# Design review: an antibody Fv against a Streptomyces SsgA family regulator

The target was an SsgA family sporulation/cell division regulator from Streptomyces.

Target sequence: MQLLLGPDEAVPVAGRFSYRSDRPYEVEVAFISRGRTVATWLFARELLLAGLHGEAGEGDVRVWPFRRPGEPRRVHIELSTDDSICELSVRASELTPWLEQTAAIVPPGHEGHYLDLDTHLARLLAGKC

Starting Fv, with heavy (HC) and light (LC) chains each numbered sequentially: VH: EVQLVQSGAEVKKPGESLKISCKGSGYSFKYHAIHWVRQAPGQRLEWMGSINGYDGKPAYNQKFKDRFVFSLDTSVSTAYLQISSLKAEDTAVYYCARILLLYLDYWGQGTTVTVSS VL: DIQMTQSPSSVSASVGDRVTITCSASQGEDNELNWYQQKPGKAPKLLIYHASSLESGVPSRFSGSGSGTDFTLTISSLQPEDFATYYCQYYDDGSLTFGGGTKLEIK

Structure prediction before any mutation:
Amino acid sequence: MQLLLGPDEAVPVAGRFSYRSDRPYEVEVAFISRGRTVATWLFARELLLAGLHGEAGEGDVRVWPFRRPGEPRRVHIELSTDDSICELSVRASELTPWLEQTAAIVPPGHEGHYLDLDTHLARLLAGKC
Amino acid sequence: EVQLVQSGAEVKKPGESLKISCKGSGYSFKYHAIHWVRQAPGQRLEWMGSINGYDGKPAYNQKFKDRFVFSLDTSVSTAYLQISSLKAEDTAVYYCARILLLYLDYWGQGTTVTVSS
Amino acid sequence: DIQMTQSPSSVSASVGDRVTITCSASQGEDNELNWYQQKPGKAPKLLIYHASSLESGVPSRFSGSGSGTDFTLTISSLQPEDFATYYCQYYDDGSLTFGGGTKLEIK
Repeated sequence: MQLLLGPDEAVPVAGRFSYRSDRPYEVEVAFISRGRTVATWLFARELLLAGLHGEAGEGDVRVWPFRRPGEPRRVHIELSTDDSICELSVRASELTPWLEQTAAIVPPGHEGHYLDLDTHLARLLAGKC
Repeated sequence: EVQLVQSGAEVKKPGESLKISCKGSGYSFKYHAIHWVRQAPGQRLEWMGSINGYDGKPAYNQKFKDRFVFSLDTSVSTAYLQISSLKAEDTAVYYCARILLLYLDYWGQGTTVTVSS
Repeated sequence: DIQMTQSPSSVSASVGDRVTITCSASQGEDNELNWYQQKPGKAPKLLIYHASSLESGVPSRFSGSGSGTDFTLTISSLQPEDFATYYCQYYDDGSLTFGGGTKLEIK
């Protein structure tokens, strides 16, 4: 995963995507620095699914596919906080198979069979990129 | 349950126009593009293009840039395909389908269009 | 523009036979190839996505393989309900390209 600093400037960042069948509407992304989680974001899984094939957004998160000619396809994720905007880039070849694994566990449209609404579902960490 | 329900069969004469509807239910319509696929009698499936449910932005296969218009009404979760100046070669079944990830997981039942003199 | 070559265009087989259908893309670096089954008068139905992943509810006798530009759908033991037309489909940058189809007929 990359943090985009400008049109041709990016730095690698470590991130861990997590999906739980008992929280079937959400994906968690943990940003890792020096072996420690420094920020965590919750995304709707549907939003990441949409970002593979077109632009979509909800609240502080916007996603869209991106490709420069001759380069691998990527998904861009824009995260907005009170005092900053950060843009992340993930290779589509890495994100797509992982999302397909989540779809195999809980098919989109069947999330209600796995849902427990009174637990940790709406956890948001306001963090800088 | 996810469903895509299309409008009924059309019989038309050359030069007329038609508008096919595709109503989605059981999912968040704005998060999924709708793709249009044509199948002439006895022929292969042919991709026509798509429309993004979030912003209504269409993308067309170059073959279908003329006479074919995609649109949405998000308030009723419905995609539309409009064909103008109909020709006999437009005789086909027209499908709408939802994209999930990078594949079409749910399809409408198809709308049969017959264009004849 | 990606061209898809699907072969054979038709095949006659008996119940219990092993059937193999191939698709070749003119170019490609990922495995965004999908397989659909279509019965007469019906909409296509997704069988396999991402080259080898089986859609929910699809019998395990169906399998997909291949990578890059060459892909294969295999039916390990043909059943009466498998007589249909099969299409491959490749995804590239928002565009879809279907193969020419393979009609599977009972011998």

However plausible, all structures and binding effects described here were computed, not measured.

## 1. HC L100E and HC L102F

In CDR-H3, HC Leu100 lay against target Leu49 and Pro108, and HC Leu102 against target Leu52. With both replacements present, the binder's hold was predicted to loosen greatly, so the starting design remained the running best. No reliable pose emerged, leaving the cause uncertain, though a carboxylate would plausibly suit that nonpolar patch poorly.

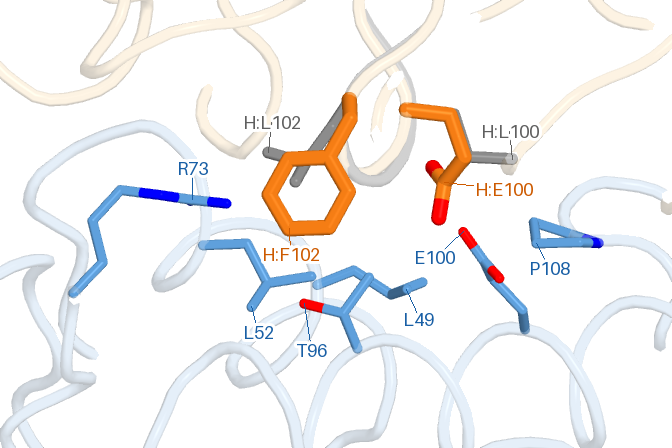
HC L100E and L102F laid onto the earlier pose near target Leu49, Leu52 and Pro108, with old side chains gray, new ones orange and target residues blue. In every panel, a dashed line is a polar contact in that particular model; the text goes by what most predictions agree on, which may be fewer bonds.

## 2. HC I99L and LC D93A

HC Ile99 in CDR-H3 touched target His53, while LC Asp93 in CDR-L3 met target Arg73 and formed a salt bridge with Arg67. In our computational screen, this pair was predicted to weaken binding, and it was dropped. The candidate could not be placed with confidence, so a lost charge pair was only one possible explanation.

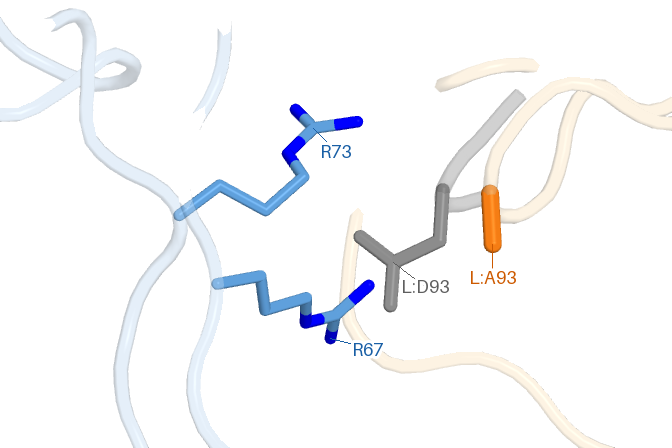
LC D93A beside target Arg67 and Arg73.

## 3. HC Y54W

HC Tyr54 in CDR-H2 rested along target Glu55, Ala56 and Gly57. Tryptophan here left predicted binding about as it was and was not adopted. It covered the same residues and hydrogen-bonded to the target Gly57 backbone, suggesting that this stretch accepted a larger ring without rewarding it.

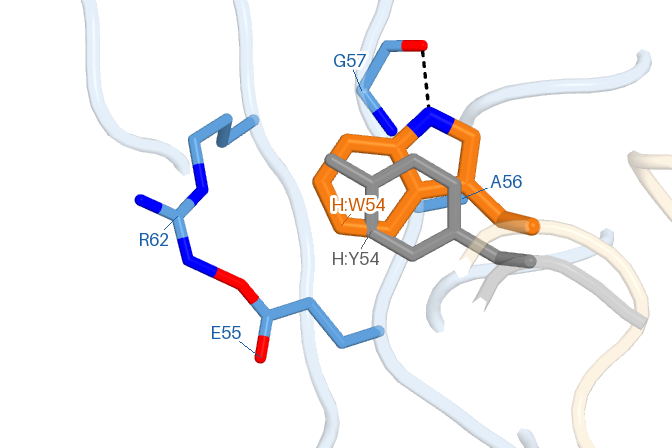
HC Y54W beside target Glu55, Ala56 and Gly57.

## 4. HC L101I

HC Leu101 in CDR-H3 sat among target Leu49, Leu52, Leu99 and Glu100. With isoleucine in its place, the modelled hold tightened, and this candidate became the running best.

HC Ile101 kept those neighbours and added a hydrogen bond from its backbone to target His53. HC Arg98 gained a hydrogen bond to the target Pro108 backbone, and LC Tyr91 reached target His53, although HC Leu102 left target Leu52. Branching closer to the backbone may have reseated the loop while preserving its hydrophobic fit.

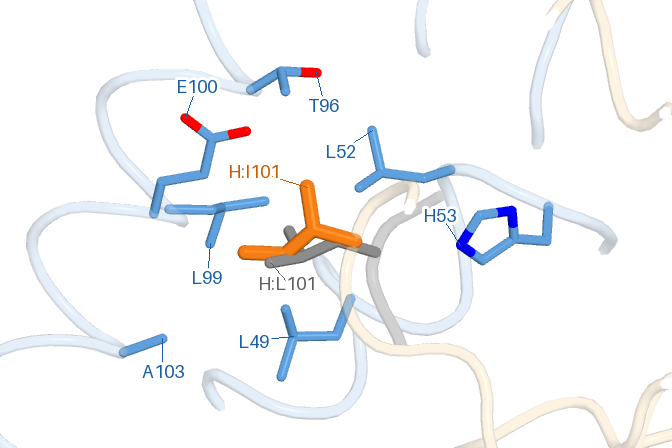
HC L101I among target Leu49, Leu52, His53, Leu99 and Glu100.

## 5. HC L102Y and LC G94N

HC Leu102 now touched target Thr96, whereas LC Gly94 in CDR-L3 had no consistent partner. Our screen predicted much stronger binding for the pair, and both replacements were carried forward.

HC Tyr102 contacted target His53 as well as Thr96, and LC Asn94 settled against the same histidine, hydrogen-bonding to its backbone and side chain. Enclosing it from both chains probably outweighed the heavy-chain contacts lost at target Leu47 and Glu55, but neither replacement could be credited alone.

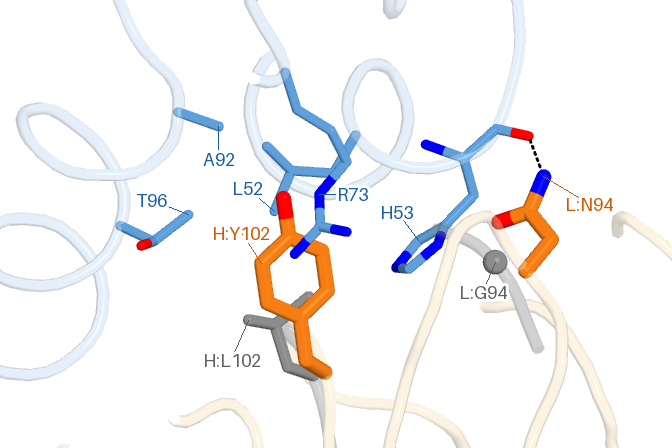
HC L102Y and LC G94N near target Leu52, His53 and Thr96.

## 6. HC A33N and HC Y54F

HC Ala33 in CDR-H1 made no lasting contact. HC Tyr54 by now lay on target Ala56 and Gly57, hydrogen-bonding to the latter's backbone. These replacements left expected binding essentially as it stood, and neither was kept. HC Asn33 only grazed target His53, and HC Phe54 retained just target Ala56, suggesting that the hydroxyl had contributed little.

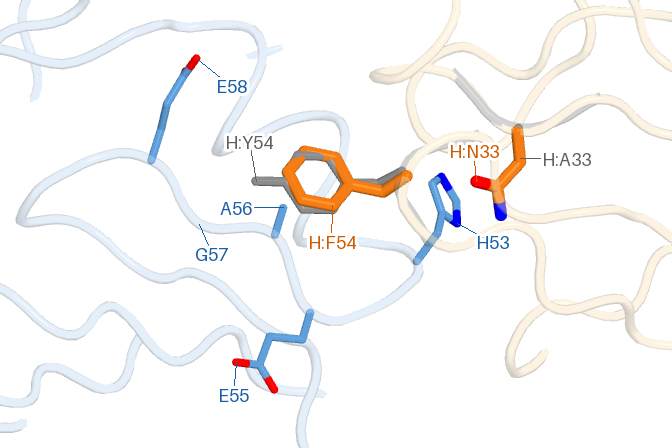
HC A33N and Y54F near target His53, Ala56 and Gly57.

## 7. HC H32Y, HC G53T and HC Y54F

In the running best, HC His32 of CDR-H1 only brushed target Glu46, Leu49 and Pro108. In CDR-H2, HC Gly53 had no stable partner, and HC Tyr54 still met target Ala56 and Gly57. With all three replacements, the hold was predicted to tighten, making this the running best.

HC Tyr32 pressed against the residues histidine had brushed and hydrogen-bonded to target Glu46, while HC Tyr31 gained packing against target Glu58. HC Thr53 found no partner, and HC Phe54 kept only target Ala56. The longer reach of HC Tyr32 seemed the likeliest cause, though this candidate did not isolate it.

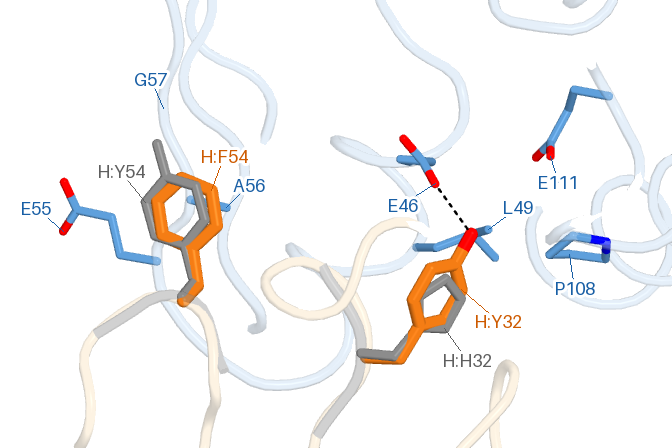
HC H32Y and Y54F with target Glu46, Leu49, Ala56 and Pro108.

## 8. HC L100E and LC E32W

HC Leu100 still contacted target Leu49 and Pro108, and LC Glu32 in CDR-L1 sat near the like charge of target Glu100. The screen predicted weaker binding, and the running best stood.

HC Glu100 kept target Pro108, but both it and HC Ile101 lost target Leu49. The salt bridge from HC Lys30 to target Glu58 also disappeared, and LC Trp32 merely skimmed target Arg73, Thr96 and Glu100. Charge on the hydrophobic patch probably cost more than any relief from repulsion, consistent with candidate 1, although HC L100E was never tried alone.

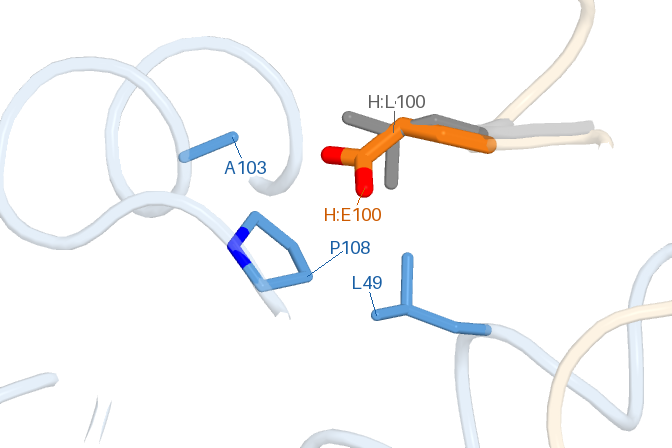
HC L100E beside target Leu49, Ala103 and Pro108.

## 9. HC Y27I and HC S28A

In CDR-H1, HC Tyr27 lightly touched target Gly109, and HC Ser28 hydrogen-bonded to target Glu46. Together these replacements weakened computed binding and were set aside. HC Ile27 remained just as peripheral, while HC Ala28 scarcely reached target Glu46. Removing the serine hydroxyl, a donor to that carboxylate, was the more evident explanation.

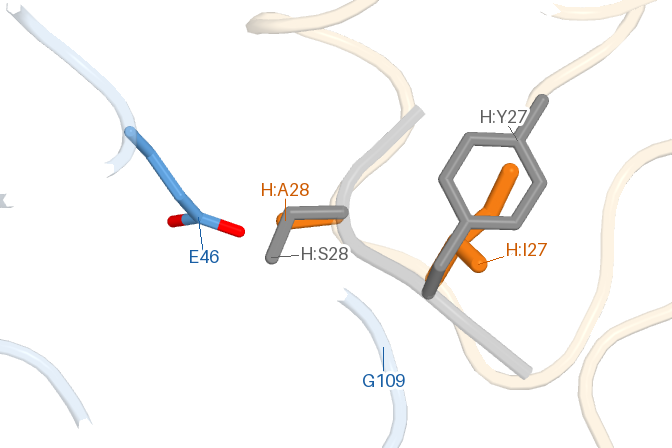
HC Y27I and S28A near target Glu46 and Gly109.

## 10. HC I101Y, HC Y106T and LC Y49F

HC Ile101 nestled among target Leu49, Leu52, Thr96, Leu99 and Glu100, its backbone bonded to target His53. HC Tyr106 in CDR-H3 grazed target His110, and framework LC Tyr49 leaned on target Glu100. With these replacements present, the hold was expected to loosen, and none was retained.

HC Tyr101 preserved the isoleucine's contacts and hydrogen-bonded to the target Glu100 backbone, but HC Thr106 made no steady contact and LC Phe49 hardly any. Despite gains at target Leu47 and Glu55, HC Tyr32, Arg98 and Leu100 all lost target Pro108. The bulkier ring may have shifted the binder, though either companion replacement could have contributed.

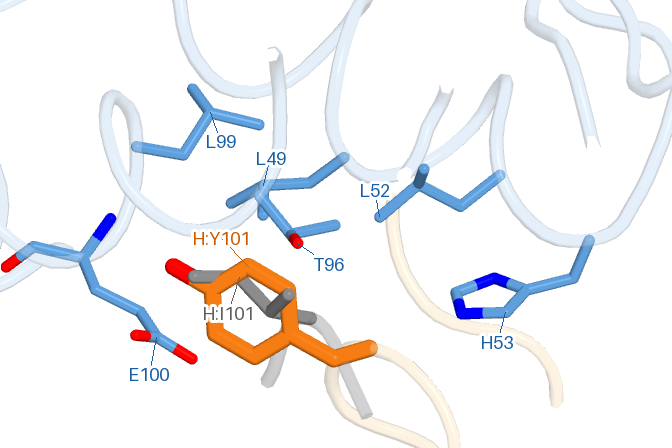
HC I101Y among target Leu49, Leu52, Thr96, Leu99 and Glu100.

## 11. HC S28N

HC Ser28 donated a hydrogen bond to target Glu46. In our screen, asparagine was predicted to leave binding about unchanged, so serine stayed. HC Asn28 kept the bond and added packing against the same glutamate, suggesting that either small donor sufficed.

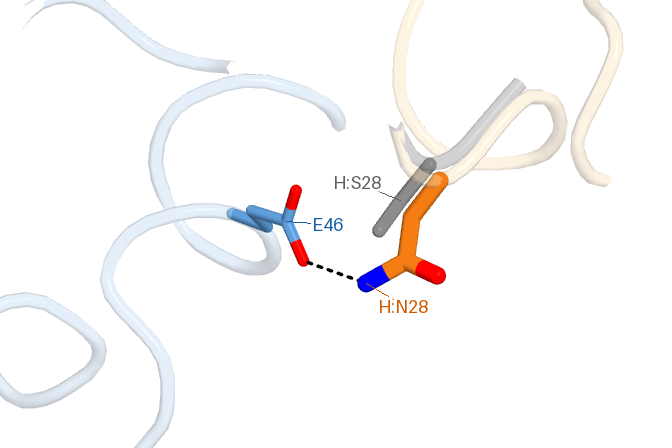
HC S28N beside target Glu46.

## 12. HC F54Y and LC N94Y

HC Phe54 touched target Ala56, and LC Asn94 held target His53 through packing and hydrogen bonds. The pair left modelled binding roughly level, and the running best was unchanged.

HC Tyr54 recovered its bond to the target Gly57 backbone. LC Tyr94 gave up the asparagine's hydrogen bonds but lay against target His53 and Pro65, while HC Asn52 bonded to the target His53 backbone. These gains and losses may have cancelled.

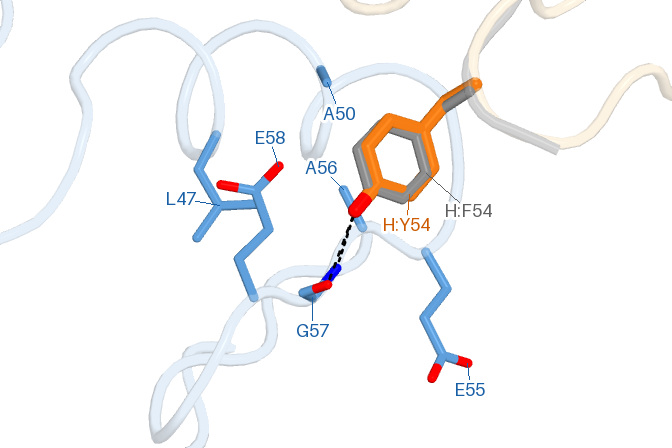
HC F54Y near target Glu55, Ala56 and Gly57.

## 13. HC Y32N

HC Tyr32 spanned target Glu46, Leu49 and Pro108, hydrogen-bonding to the glutamate. With asparagine there, the predicted hold loosened, so tyrosine was kept. HC Asn32 made no persistent contact, and target Glu58 lost its salt bridge with HC Lys30 and its packing with HC Tyr31. This single replacement suggested that the ring both bridged a gap and steadied CDR-H1.

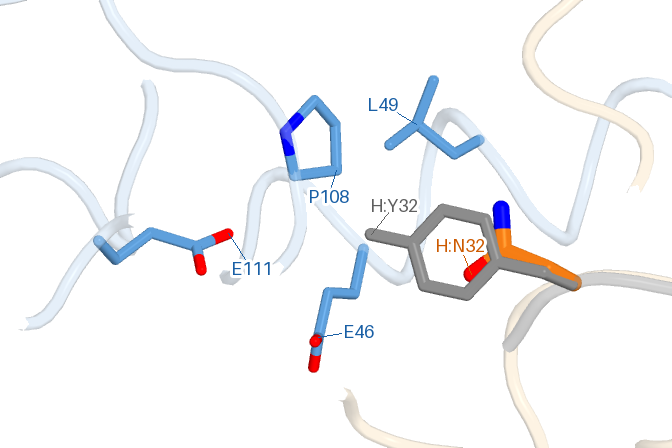
HC Y32N near target Glu46, Leu49 and Pro108.

## 14. HC S28Y and HC Y32K

HC Ser28 and Tyr32 both hydrogen-bonded to target Glu46, with the tyrosine also covering target Leu49 and Pro108. Our screen predicted weaker binding for this candidate, which was discarded.

HC Tyr28 touched target Glu46 without a hydrogen bond. HC Lys32 formed a salt bridge to that glutamate and kept target Pro108 but lost Leu49, and the same contacts with target Glu58 vanished as in candidate 13. A new charge pair apparently could not offset these losses.

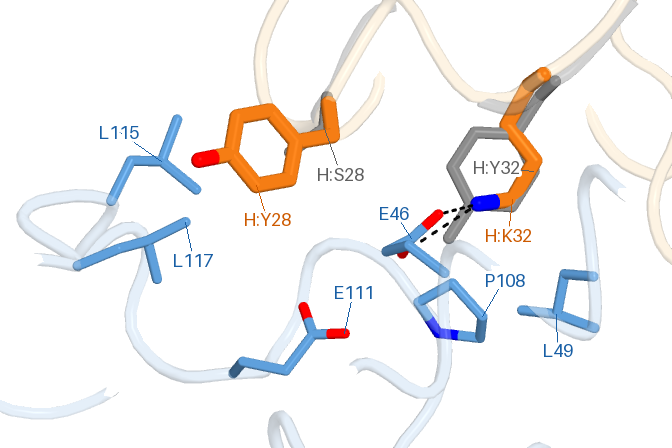
HC S28Y and Y32K near target Glu46, Leu49 and Pro108.

## 15. HC I99M, LC Y91L and LC N94T

HC Ile99, LC Tyr91 and LC Asn94 all contacted target His53. Both CDR-L3 residues hydrogen-bonded to it, and LC Tyr91 also touched target Arg73. These replacements greatly weakened predicted binding and were not kept.

HC Met99 still met target His53, but LC Leu91 engaged only target Arg73, and LC Thr94 had no stable partner. The hydrogen bonds from HC Ile101 to target His53 and from HC Arg98 to target Pro108 also went. Dismantling the histidine's surroundings probably outweighed new contacts from HC Tyr102 and Tyr103 and reduced repulsion at target Glu100.

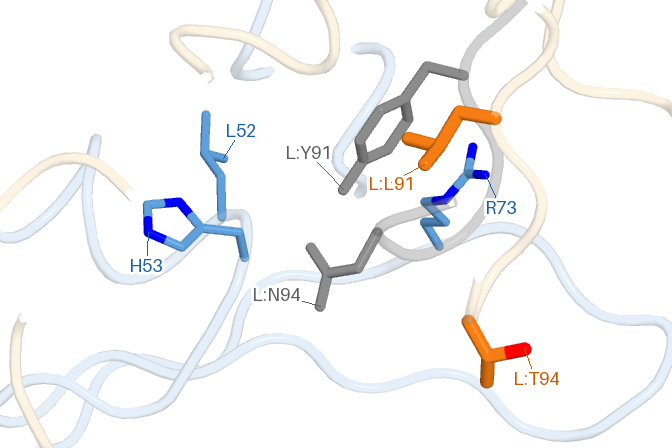
LC Y91L and N94T near target Leu52, His53 and Arg73.

## The final design

Candidate 7 was the best overall, carrying HC H32Y, G53T, Y54F, L101I and L102Y with LC G94N. Its predicted binding was far better than the starting design's, and its interface was modelled with confidence.

Final sequence: VH: EVQLVQSGAEVKKPGESLKISCKGSGYSFKYYAIHWVRQAPGQRLEWMGSINTFDGKPAYNQKFKDRFVFSLDTSVSTAYLQISSLKAEDTAVYYCARILIYYLDYWGQGTTVTVSS VL: DIQMTQSPSSVSASVGDRVTITCSASQGEDNELNWYQQKPGKAPKLLIYHASSLESGVPSRFSGSGSGTDFTLTISSLQPEDFATYYCQYYDDNSLTFGGGTKLEIK

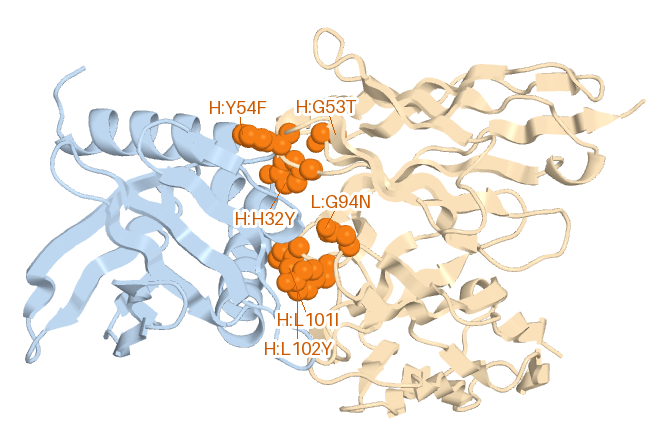
The whole final complex, with the target pale blue, the binder pale orange and side chains that differ from the start as orange spheres.

## What this target wanted from a binder

The predictions favored an aliphatic core, with HC Leu100 on target Leu49 and Pro108 and HC Ile101 among target Leu49, Leu52 and Leu99. They also favored enclosing target His53 with HC Ile99, HC Tyr102, LC Tyr91 and a residue at LC 94 able to reach it, such as asparagine or tyrosine.

Near target Glu46, they preferred tyrosine at HC 32 and a small hydrogen-bond donor at HC 28. Complementary charges accompanied this core: HC Lys30 faced target Glu58, and LC Glu29, Asp30, Asp92 and Asp93 faced target Arg67 or Arg73. HC 54 tolerated every aromatic tried.

The predictions disfavored candidates that put an acid at HC 100, replaced HC Tyr32 with asparagine or lysine, removed the HC 28 donor or LC 93 charge, or gave up contacts with target Pro108 or the enclosure of target His53. Single replacements supported the preferences for HC Ile101 and Tyr32; the others rested on combined changes and modelled contacts.